# Which nanobody side chains suit the Ile68–Tyr72 strand and Pro85 patch of HxlR?

HxlR is a bacterial helix-turn-helix transcription activator, a small DNA-binding protein that switches on formaldehyde detoxification genes in *Bacillus subtilis*. The chain used here may be one domain of it.

Target, HxlR: MIKWNGKEYRCPVEVGMDAISGKWKSLILWHLHEGDKRYKELERIVPGVSQKMLTQQLKEMERDGLLIRTVYPEVPPRVEYALTPLGHSAFPILKMMHDWAIDELGCEHACTRSSD

The site has two sides. One is a strand running from Ile68 through Arg69, Thr70 and Val71 to Tyr72, with acidic Asp36 and Glu80 within reach. The other is a patch made by Pro85 and His88, with His33 close by. The binder is a nanobody, numbered sequentially along the chain shown rather than by an antibody scheme.

Starting nanobody: QVQLQESGGGLVQAGGSLRLSCAASGTIYSIKLMGWYRQAPGKERELVASIADNGSTYYADSVKGRFTISRDNAKNTVYLQMNSLKPEDTAVYYCAVHARLPDDPDEIKKYWGQGTQVTVSS

Here is the predicted structure of the unmutated complex.
């Protein structure tokens, strides 16, 4: 058995899936690779996510060491998210999945950029 | 509460090397992440390299194989060894540190250095 962050697994691929897979985590990681984002920016670029769900996903990714949450001492405080080196190291995996979907599954276009 | 002292910038010929240093001082509980950003005239500031407290490193594609980041946890100092420098590396380089302070150990705050100029001539 493999242990990671208080969970047990049979195969390392399960660890990777828990860390970065799912509707929200993959999109969060994808867009943070483009640059640091504020909470409201993430909320806008991951449409359909509730604030409760977005907060939960960000906390899990922070706990897992993929991103870091920082506070700028403003009134009100400004919070930004950035990928850690571990988080950046996962992006090529998502890029391969993205490209495979275009090349083999018939997806017509790439992900929408965060600036849109 | 955290002060960053950068050093090591300057003028160098293409193909040359420079080593940047950044020492963090003040009342610090822990430093989670240290890194180097750069900003060329008319460009947005970009992350060049970062290093976490567990030793994991990140490098932008434009500098992989040429730059090496390291940290000395005892001195709270991060280094950027820049080899095979190109004119495109010309920028102001900023040290950034993500740290917890003793009076608020649940919050990570980001601190910036004042920047050091790196100029690579052809």
């Amino acid at each position: 058995m493999i242990k990671w962050n208080g969970k047990e697994y049979r195969c390392p691929v399960e660890v990777g899936m828990d860390a970065i897979s799912g509707k929200w985590k993959s999109l969060i990681l994808w867009h943070l690779h483009e640059g640091d984002k504020r909470y409201k920016e993430l909320e806008r670029i991951v449409p359909g996510v509730s604030q409760k769900m977005l907060t939960q996903q960000l906390k899990e990714m922070e706990r897992d060491g993929l991103l870091i949450r920082t506070v700028y001492p403003e009134v009100p405080p400004r919070v930004e998210y950035a990928l850690t080196p571990l988080g950046h190291s996962a992006f090529p995996i998502l890029k391969m999945m993205h490209d495979w979907a275009i090349d083999e599954l018939g997806c017509e276009h790439a992900c929408t950029r965060s600036s849109d | 509460q955290v002060q960053l002292q950068e050093s090591g910038g300057g003028l160098v010929q293409a193909g040359g090397s420079l080593r940047l240093s950044c020492a963090a001082s003040g009342t610090i509980y822990s430093i989670k992440l240290m890194g180097w950003y750069r900003q060329a005239p008319g460009k947005e500031r970009e992350l060049v390299a970062s290093i976490a407290d567990n030793g994991s490193t990140y490098y932008a594609d434009s500098v992989k194989g040429r730059f090496t980041i390291s940290r000395d946890n005892a001195k709270n100092t991060v280094y950027l060894q820049m080899n095979s420098l190109k004119p495109e590396d010309t920028a102001v380089y900023y040290c950034a540190v993500h740290a917890r302070l003793p009076d608020d150990p649940d919050e990570i705050k980001k601190y910036w250095g004042q920047g050091t100029q790196v100029t690579v001539s052809s």

In the starting model, CDR1 and CDR2 cover the proline side: Leu33 touches Ile68 and Pro85, and Tyr58 lies against Pro85 and His88. CDR3 follows the strand. There Ile108 shares a backbone-to-backbone hydrogen bond with Val71, Glu107 pairs with Arg69, and Lys110 pairs with Asp36.

Every structure and every outcome below comes from a prediction model; nothing has been tested at the bench, so whether any of these nanobodies really binds is unknown.

## CDR1 and CDR2 over Ile68, Pro85 and His88

The first variant is p.Lys32Trp + p.Tyr58Asn. In the current lead, which is the starting design, Lys32 in CDR1 lies along target Ile68, while Tyr58 in CDR2 covers Pro85 and His88. The modelled interface deteriorates sharply, and the lead stays. Neither new side chain is placed reliably. Asparagine is shorter than tyrosine and has no ring, so it probably covers the patch less well, but the tryptophan changes at the same time and the blame can't be divided.

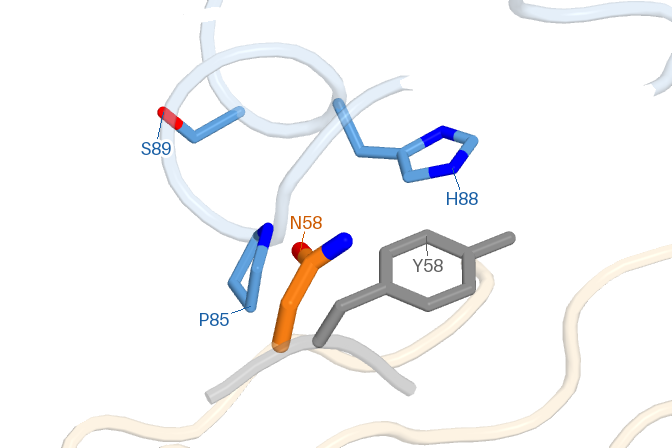
Close-up of p.Tyr58Asn near target residues Pro85, His88 and Ser89, with the old side chain in gray, the new one in orange and the target in blue. Dashes in these pictures mark polar contacts in a single prediction; the discussion ignores those that don't recur across predictions.

Next comes p.Thr57Ile + p.Tyr58Arg. Thr57 only grazes Pro85; Tyr58 makes the same ring contacts as before. Again the modelled interface deteriorates sharply, so the starting design remains the lead. The model gives no trustworthy position for either replacement. Arginine swaps a flat aromatic ring for a flexible charged chain, a likely poor match for a proline, though isoleucine may contribute too.

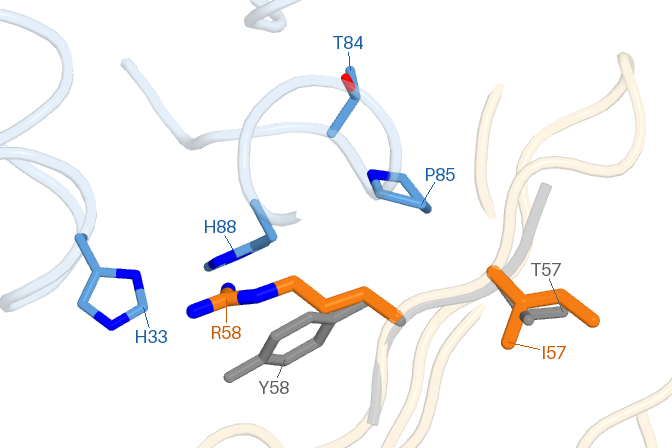
Close-up of p.Tyr58Arg and p.Thr57Ile laid onto the earlier design's pose, with target residues His33, Thr84, Pro85 and His88.

The third variant, p.Ser30Arg + p.Lys32Glu, stays within CDR1. Ser30 has no lasting contact with the target, and Lys32 lies against Ile68. This pair makes the modelled interface deteriorate badly, and it is dropped. With no dependable placement for the new residues, the contacts don't show which mutation matters. One possibility is that glutamate loses the long aliphatic stretch with which lysine covers Ile68.

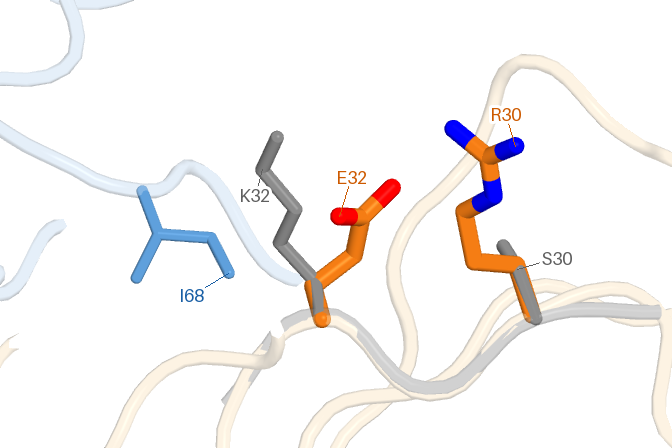
Close-up of p.Lys32Glu and p.Ser30Arg laid onto the earlier design's pose, beside target Ile68.

The variant p.Tyr58Phe is a single mutation that removes only the hydroxyl from the ring over Pro85 and His88. Here the modelled interface improves, and this variant becomes the current lead. Phe58 keeps both contacts and adds His33. In CDR3, Ile108 now touches Thr70, while Lys110 gains a salt bridge with Glu80 and a backbone-to-backbone hydrogen bond with Val71. The likely reason is that an aromatic ring is what this patch uses, and the hydroxyl isn't essential to it.

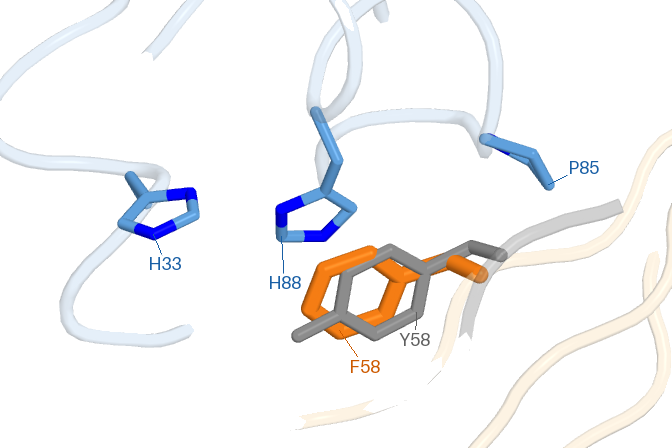
Close-up of p.Tyr58Phe with target residues His33, Pro85 and His88.

## CDR2 and CDR3 across both sides of the site

Now p.Phe58Lys + p.Glu107Leu. Phe58 covers His33, Pro85 and His88, and Glu107 in CDR3 sits against Val71 in the current lead. The modelled interface deteriorates sharply; the Phe58 design is kept. Neither new residue has a reliable position. Lysine brings charge and no ring to the proline patch, a plausible cause, but the leucine can't be cleared or blamed from this pair.

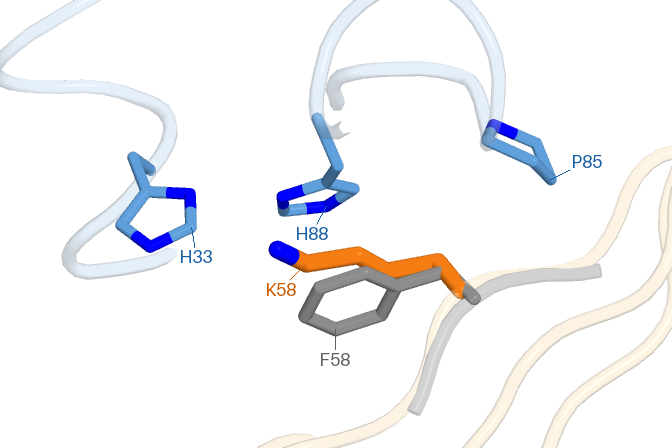
Close-up of p.Phe58Lys laid onto the earlier design's pose, with target residues His33, Pro85 and His88.

The variant p.Ile108Thr tests the middle of CDR3 alone. Ile108 touches Thr70 and holds the backbone-to-backbone hydrogen bond with Val71. The modelled interface is essentially unchanged, and the lead doesn't move. Thr108 keeps that hydrogen bond and reaches both Ile68 and Thr70. Because the bond belongs to the backbone, it can plausibly survive the switch to a smaller, more polar side chain.

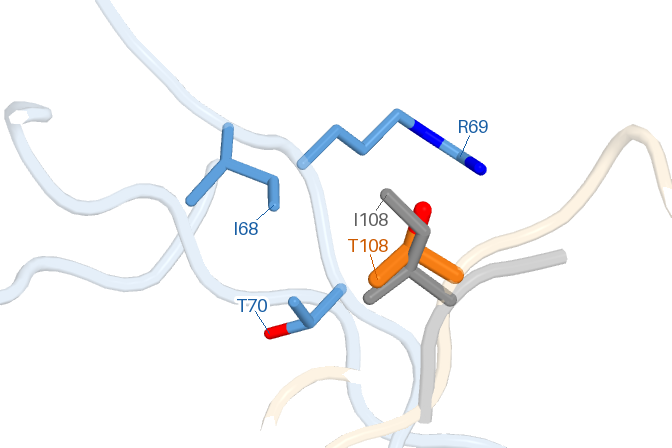
Close-up of p.Ile108Thr with target residues Ile68, Arg69 and Thr70.

In CDR2, p.Ser50Tyr + p.Ser56Gly changes two small residues near Pro85: Ser50 just brushes it, and Ser56 makes fuller contact. The result is a modelled interface that deteriorates sharply, so both serines stay. The model is unsure where either new residue goes. Tyrosine is far bulkier than serine and may crowd this spot, while glycine gives up a side chain that touched the proline; the two effects can't be separated.

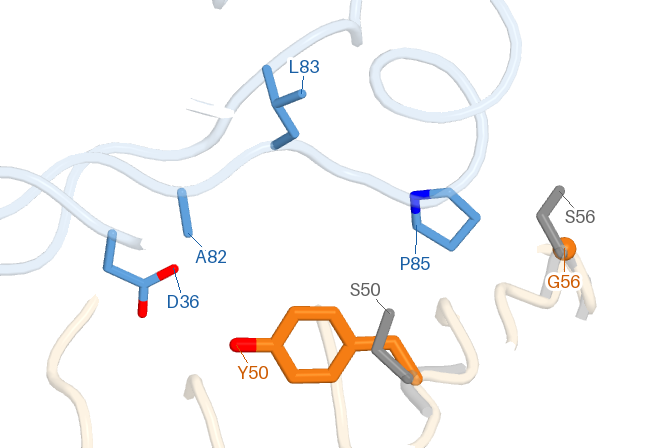
Close-up of p.Ser50Tyr and p.Ser56Gly with target residues Asp36, Ala82, Leu83 and Pro85.

The variant p.Lys32Val + p.Phe58Gln returns to both loops. In the current lead Lys32 only skims Ile68, whereas Phe58 has its full set of contacts with His33, Pro85 and His88. The modelled interface deteriorates badly, and the pair is set aside. No credible placement emerges for valine or glutamine. Glutamine is uncharged, so charge can't be the whole problem at position 58; the missing ring is a likelier common thread, with the caveat that valine is also present.

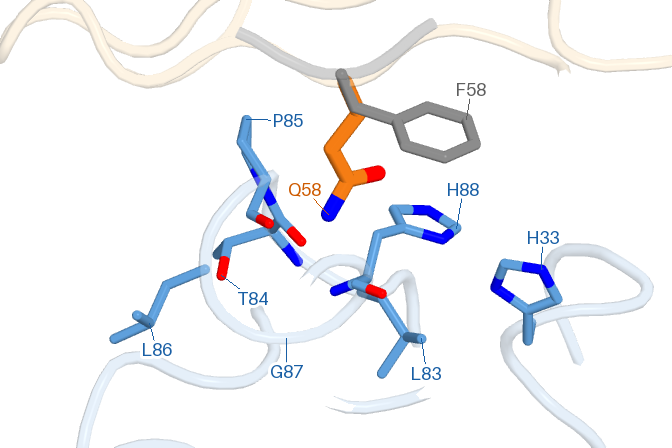
Close-up of p.Phe58Gln laid onto the earlier design's pose, with target residues including His33, Pro85 and His88.

With p.Ser56Asn, a single mutation, the serine resting on Pro85 becomes a larger polar residue. The modelled interface neither improves nor deteriorates appreciably, and the lead is retained. Asn56 merely skims Pro85. Elsewhere, Glu107 loses Val71, Tyr111 loses Pro73, and Lys110 loses its backbone hydrogen bond with Val71. Those losses would suggest a weaker design, so the contacts don't explain the level result.

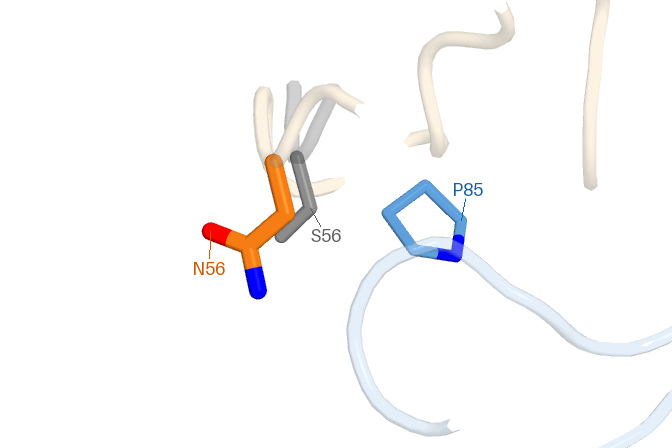
Close-up of p.Ser56Asn beside target Pro85.

## The end of CDR3 along the strand

The variant p.Lys110Glu + p.Tyr111Gly alters two neighbours. Lys110 forms salt bridges with Asp36 and Glu80, lies over Thr70 and Tyr72, and hydrogen-bonds to Val71 through the backbone; Tyr111 sits on Pro73. The modelled interface deteriorates sharply, leaving the lead in place. Neither replacement is confidently positioned. Glutamate would put a negative charge near two acidic target residues, which probably hurts, although the loss of the Tyr111 ring may add to the damage.

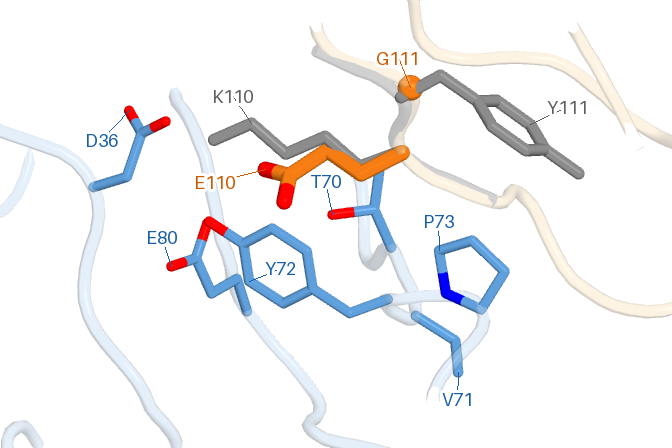
Close-up of p.Lys110Glu and p.Tyr111Gly laid onto the earlier design's pose, with target residues including Asp36, Val71, Pro73 and Glu80.

Then p.Asn54Asp + p.Glu107Thr. Asn54 in CDR2 has no lasting target contact, and Glu107 rests against Val71. The modelled interface improves, and this variant takes over as the current lead. Asp54 still makes no lasting contact, and Thr107 stays on Val71. Ser56 loses Pro85 and Trp112 loses its packing against Tyr72, so the contacts don't account for the gain, nor do they say which mutation earns it.

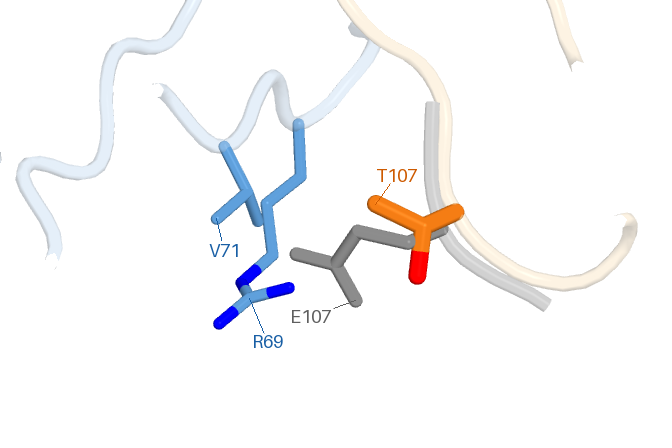
Close-up of p.Glu107Thr with target residues Arg69 and Val71.

The variant p.Lys109Tyr changes a CDR3 residue that lightly brushes Thr70 and Val71. The modelled interface holds level, so the lead carries on unchanged. Tyr109 makes firmer contact with Val71. That extra contact brings no clear predicted benefit, which suggests that position 109 tolerates either side chain and matters less than its neighbours.

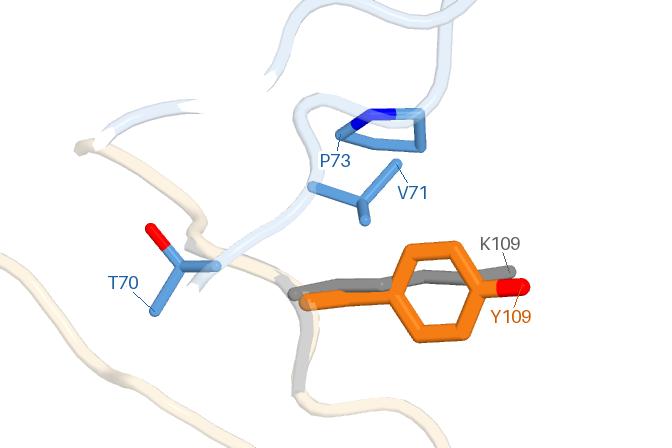
Close-up of p.Lys109Tyr with target residues Thr70, Val71 and Pro73.

## Leu33 between Ile68 and Pro85

The variant p.Leu33Phe + p.Lys110Tyr touches both sides of the site. Leu33 bridges Ile68 and Pro85, and Lys110 holds Asp36 and Glu80 while covering Thr70 and Tyr72. The modelled interface deteriorates sharply; neither mutation is carried forward. Both new residues lack a dependable pose. Tyrosine can't replace lysine's positive charge between two acids, a probable cost, but a bulkier residue at 33 may also be at fault.

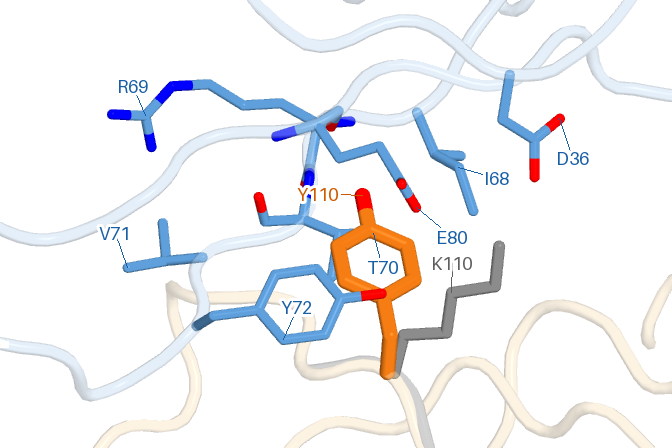
Close-up of p.Lys110Tyr laid onto the earlier design's pose, with target residues including Asp36, Thr70, Tyr72 and Glu80.

On its own, p.Leu33Ala trims the same leucine to a single methyl group. The modelled interface deteriorates sharply, and leucine stays in the lead. Ala33 only grazes Ile68 and no longer reaches Pro85. Since this is a single mutation, the inference is cleaner: the site appears to need the hydrophobic bulk that alanine lacks.

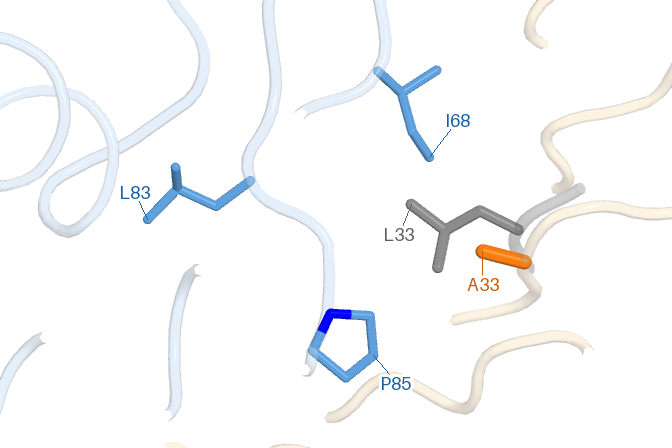
Close-up of p.Leu33Ala with target residues Ile68, Leu83 and Pro85.

## CDR2 and CDR3 revisited

The variant p.Phe58Tyr + p.Ile108Thr puts the hydroxyl back on the CDR2 ring and changes the middle of CDR3. Phe58 touches His33, Pro85 and His88; Ile108 touches Ile68 and pairs with Val71 through the backbone. The modelled interface improves, making this the current lead. Tyr58 keeps all three contacts, Thr108 keeps the backbone bond and adds Thr70, and Trp112 packs against Tyr72. The added strand contacts may help, but the share of each mutation is unresolved.

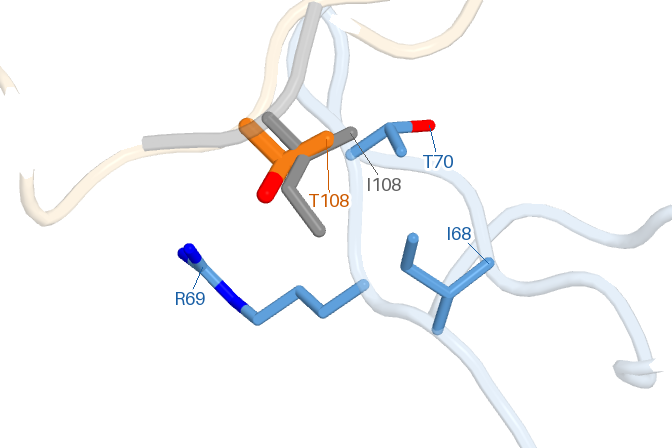
Close-up of p.Ile108Thr with target residues Ile68, Arg69 and Thr70.

With p.Lys110Leu, the lysine is tested alone. It bridges Asp36 and Glu80, hydrogen-bonds to Val71 through its backbone and lies on Tyr72. The modelled interface deteriorates sharply, so lysine is retained. Leu110 does contact Thr70 and Tyr72, and His98 gains a hydrogen bond to Thr70, but both salt bridges and the Val71 bond vanish, as does Trp112's hydrogen bond to Tyr72. Hydrophobic contact apparently doesn't make up for the lost positive charge.

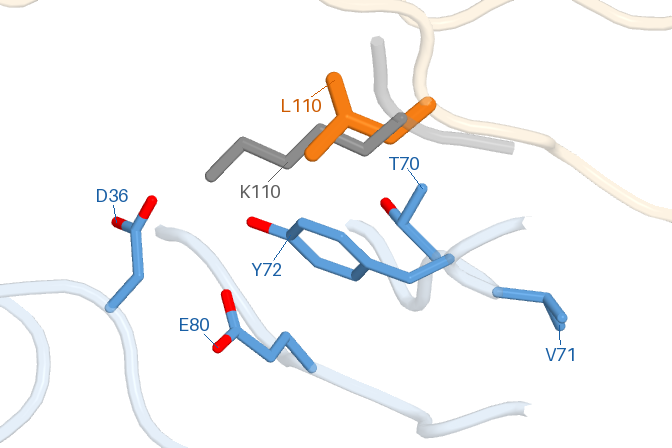
Close-up of p.Lys110Leu with target residues Asp36, Thr70, Val71, Tyr72 and Glu80.

The variant p.Thr57Trp + p.Tyr58Lys goes back to CDR2, where Thr57 grazes Pro85 and Tyr58 covers His33, Pro85 and His88. It causes the modelled interface to deteriorate sharply, and the lead stands. Neither residue is placed with confidence. A lysine at 58 again lacks the ring, while a tryptophan next door evidently doesn't compensate; whether it does harm itself is unclear.

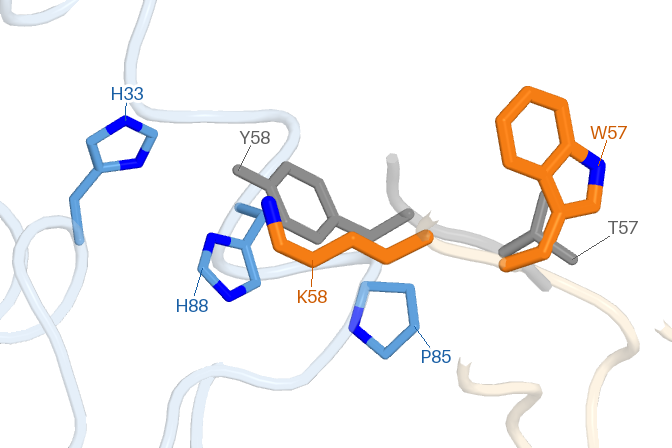
Close-up of p.Tyr58Lys and p.Thr57Trp with target residues His33, Pro85 and His88.

## Leu33 and the edge of CDR2

The variant p.Leu33Ile is a subtle one: same size, same hydrophobicity, different branching. Leu33 touches Ile68 and Pro85. The modelled interface deteriorates, though less severely than with alanine, and the lead keeps its leucine. Ile33 holds both contacts and adds Thr84, and His98 exchanges its packing on Thr70 for a hydrogen bond. However, Tyr37 loses its hydrogen bond and packing with Asp36. The different side-chain shape may disturb neighbouring residues.

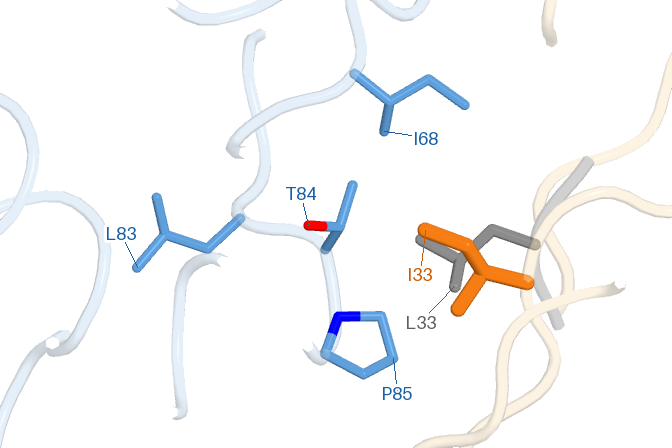
Close-up of p.Leu33Ile with target residues Ile68, Leu83, Thr84 and Pro85.

The variant p.Leu33Ile + p.Thr57Ser joins that mutation to a small trim of Thr57, which grazes Pro85. The modelled interface deteriorates here too, and the lead is unchanged. Ile33 touches Thr84 and Pro85 but not Ile68, and Ser57 still skims Pro85. Tyr37 again loses Asp36, and Lys110 loses Glu80. Isoleucine is the likelier culprit, given its result alone, though serine's part isn't isolated.

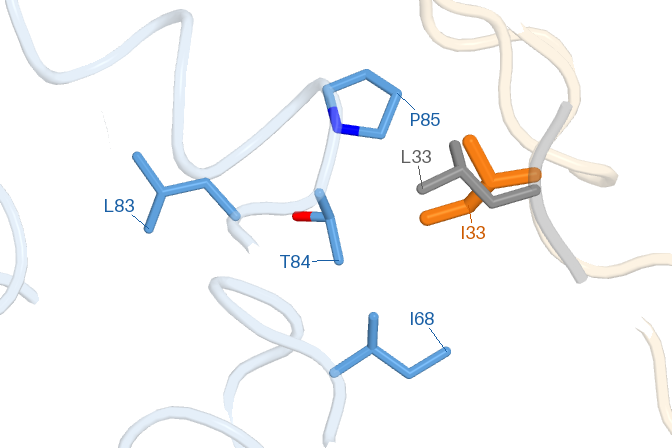
Close-up of p.Leu33Ile from the variant that also carries p.Thr57Ser, with target residues Ile68, Leu83, Thr84 and Pro85.

## The final design

The best design overall is the p.Phe58Tyr + p.Ile108Thr variant. Relative to the start it carries p.Asn54Asp, p.Glu107Thr and p.Ile108Thr; position 58 is tyrosine again. Its modelled interface improves greatly on the starting one, with moderate confidence in the predicted contacts.

Final nanobody: QVQLQESGGGLVQAGGSLRLSCAASGTIYSIKLMGWYRQAPGKERELVASIADDGSTYYADSVKGRFTISRDNAKNTVYLQMNSLKPEDTAVYYCAVHARLPDDPDTTKKYWGQGTQVTVSS

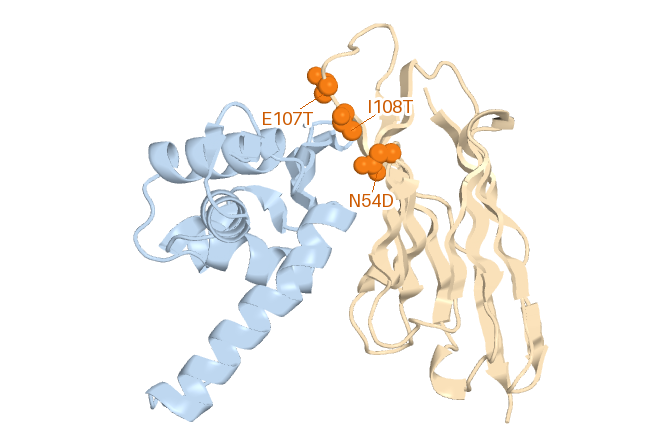
The whole final complex, with the target in pale blue, the nanobody in pale orange and the side chains that differ from the start shown as orange spheres.

## What this target wants from a binder

The predictions favor an aromatic residue at binder position 58, over target His33, Pro85 and His88. Both phenylalanine and tyrosine serve in leading designs. Asparagine, arginine, glutamine and lysine all accompany sharp deterioration, though always alongside a second mutation, so the case against them is strong but not isolated.

At position 33, they favor leucine against Ile68 and Pro85. Alanine alone is much worse and isoleucine alone is worse, so hydrophobic character isn't enough; size and shape seem to count. Phenylalanine is tried only together with the loss of Lys110.

At position 110, keep lysine, whose positive charge answers Asp36 and Glu80. Leucine fails alone, and glutamate and tyrosine fail in pairs. A negative charge here is an especially poor bet.

Along the strand, threonine is a sound choice at 108, where the backbone bond to Val71 persists with either residue tried. Threonine at 107 appears in the best design, but its benefit can't be separated from that of Asp54. Position 109 accepts lysine or tyrosine, and position 56 accepts serine or asparagine, with little predicted change.

Finally, be cautious at Lys32, Ser50 and Tyr111. Their replacements appear only in pairs that deteriorate sharply, so leaving them alone is the safer reading, not a proven rule.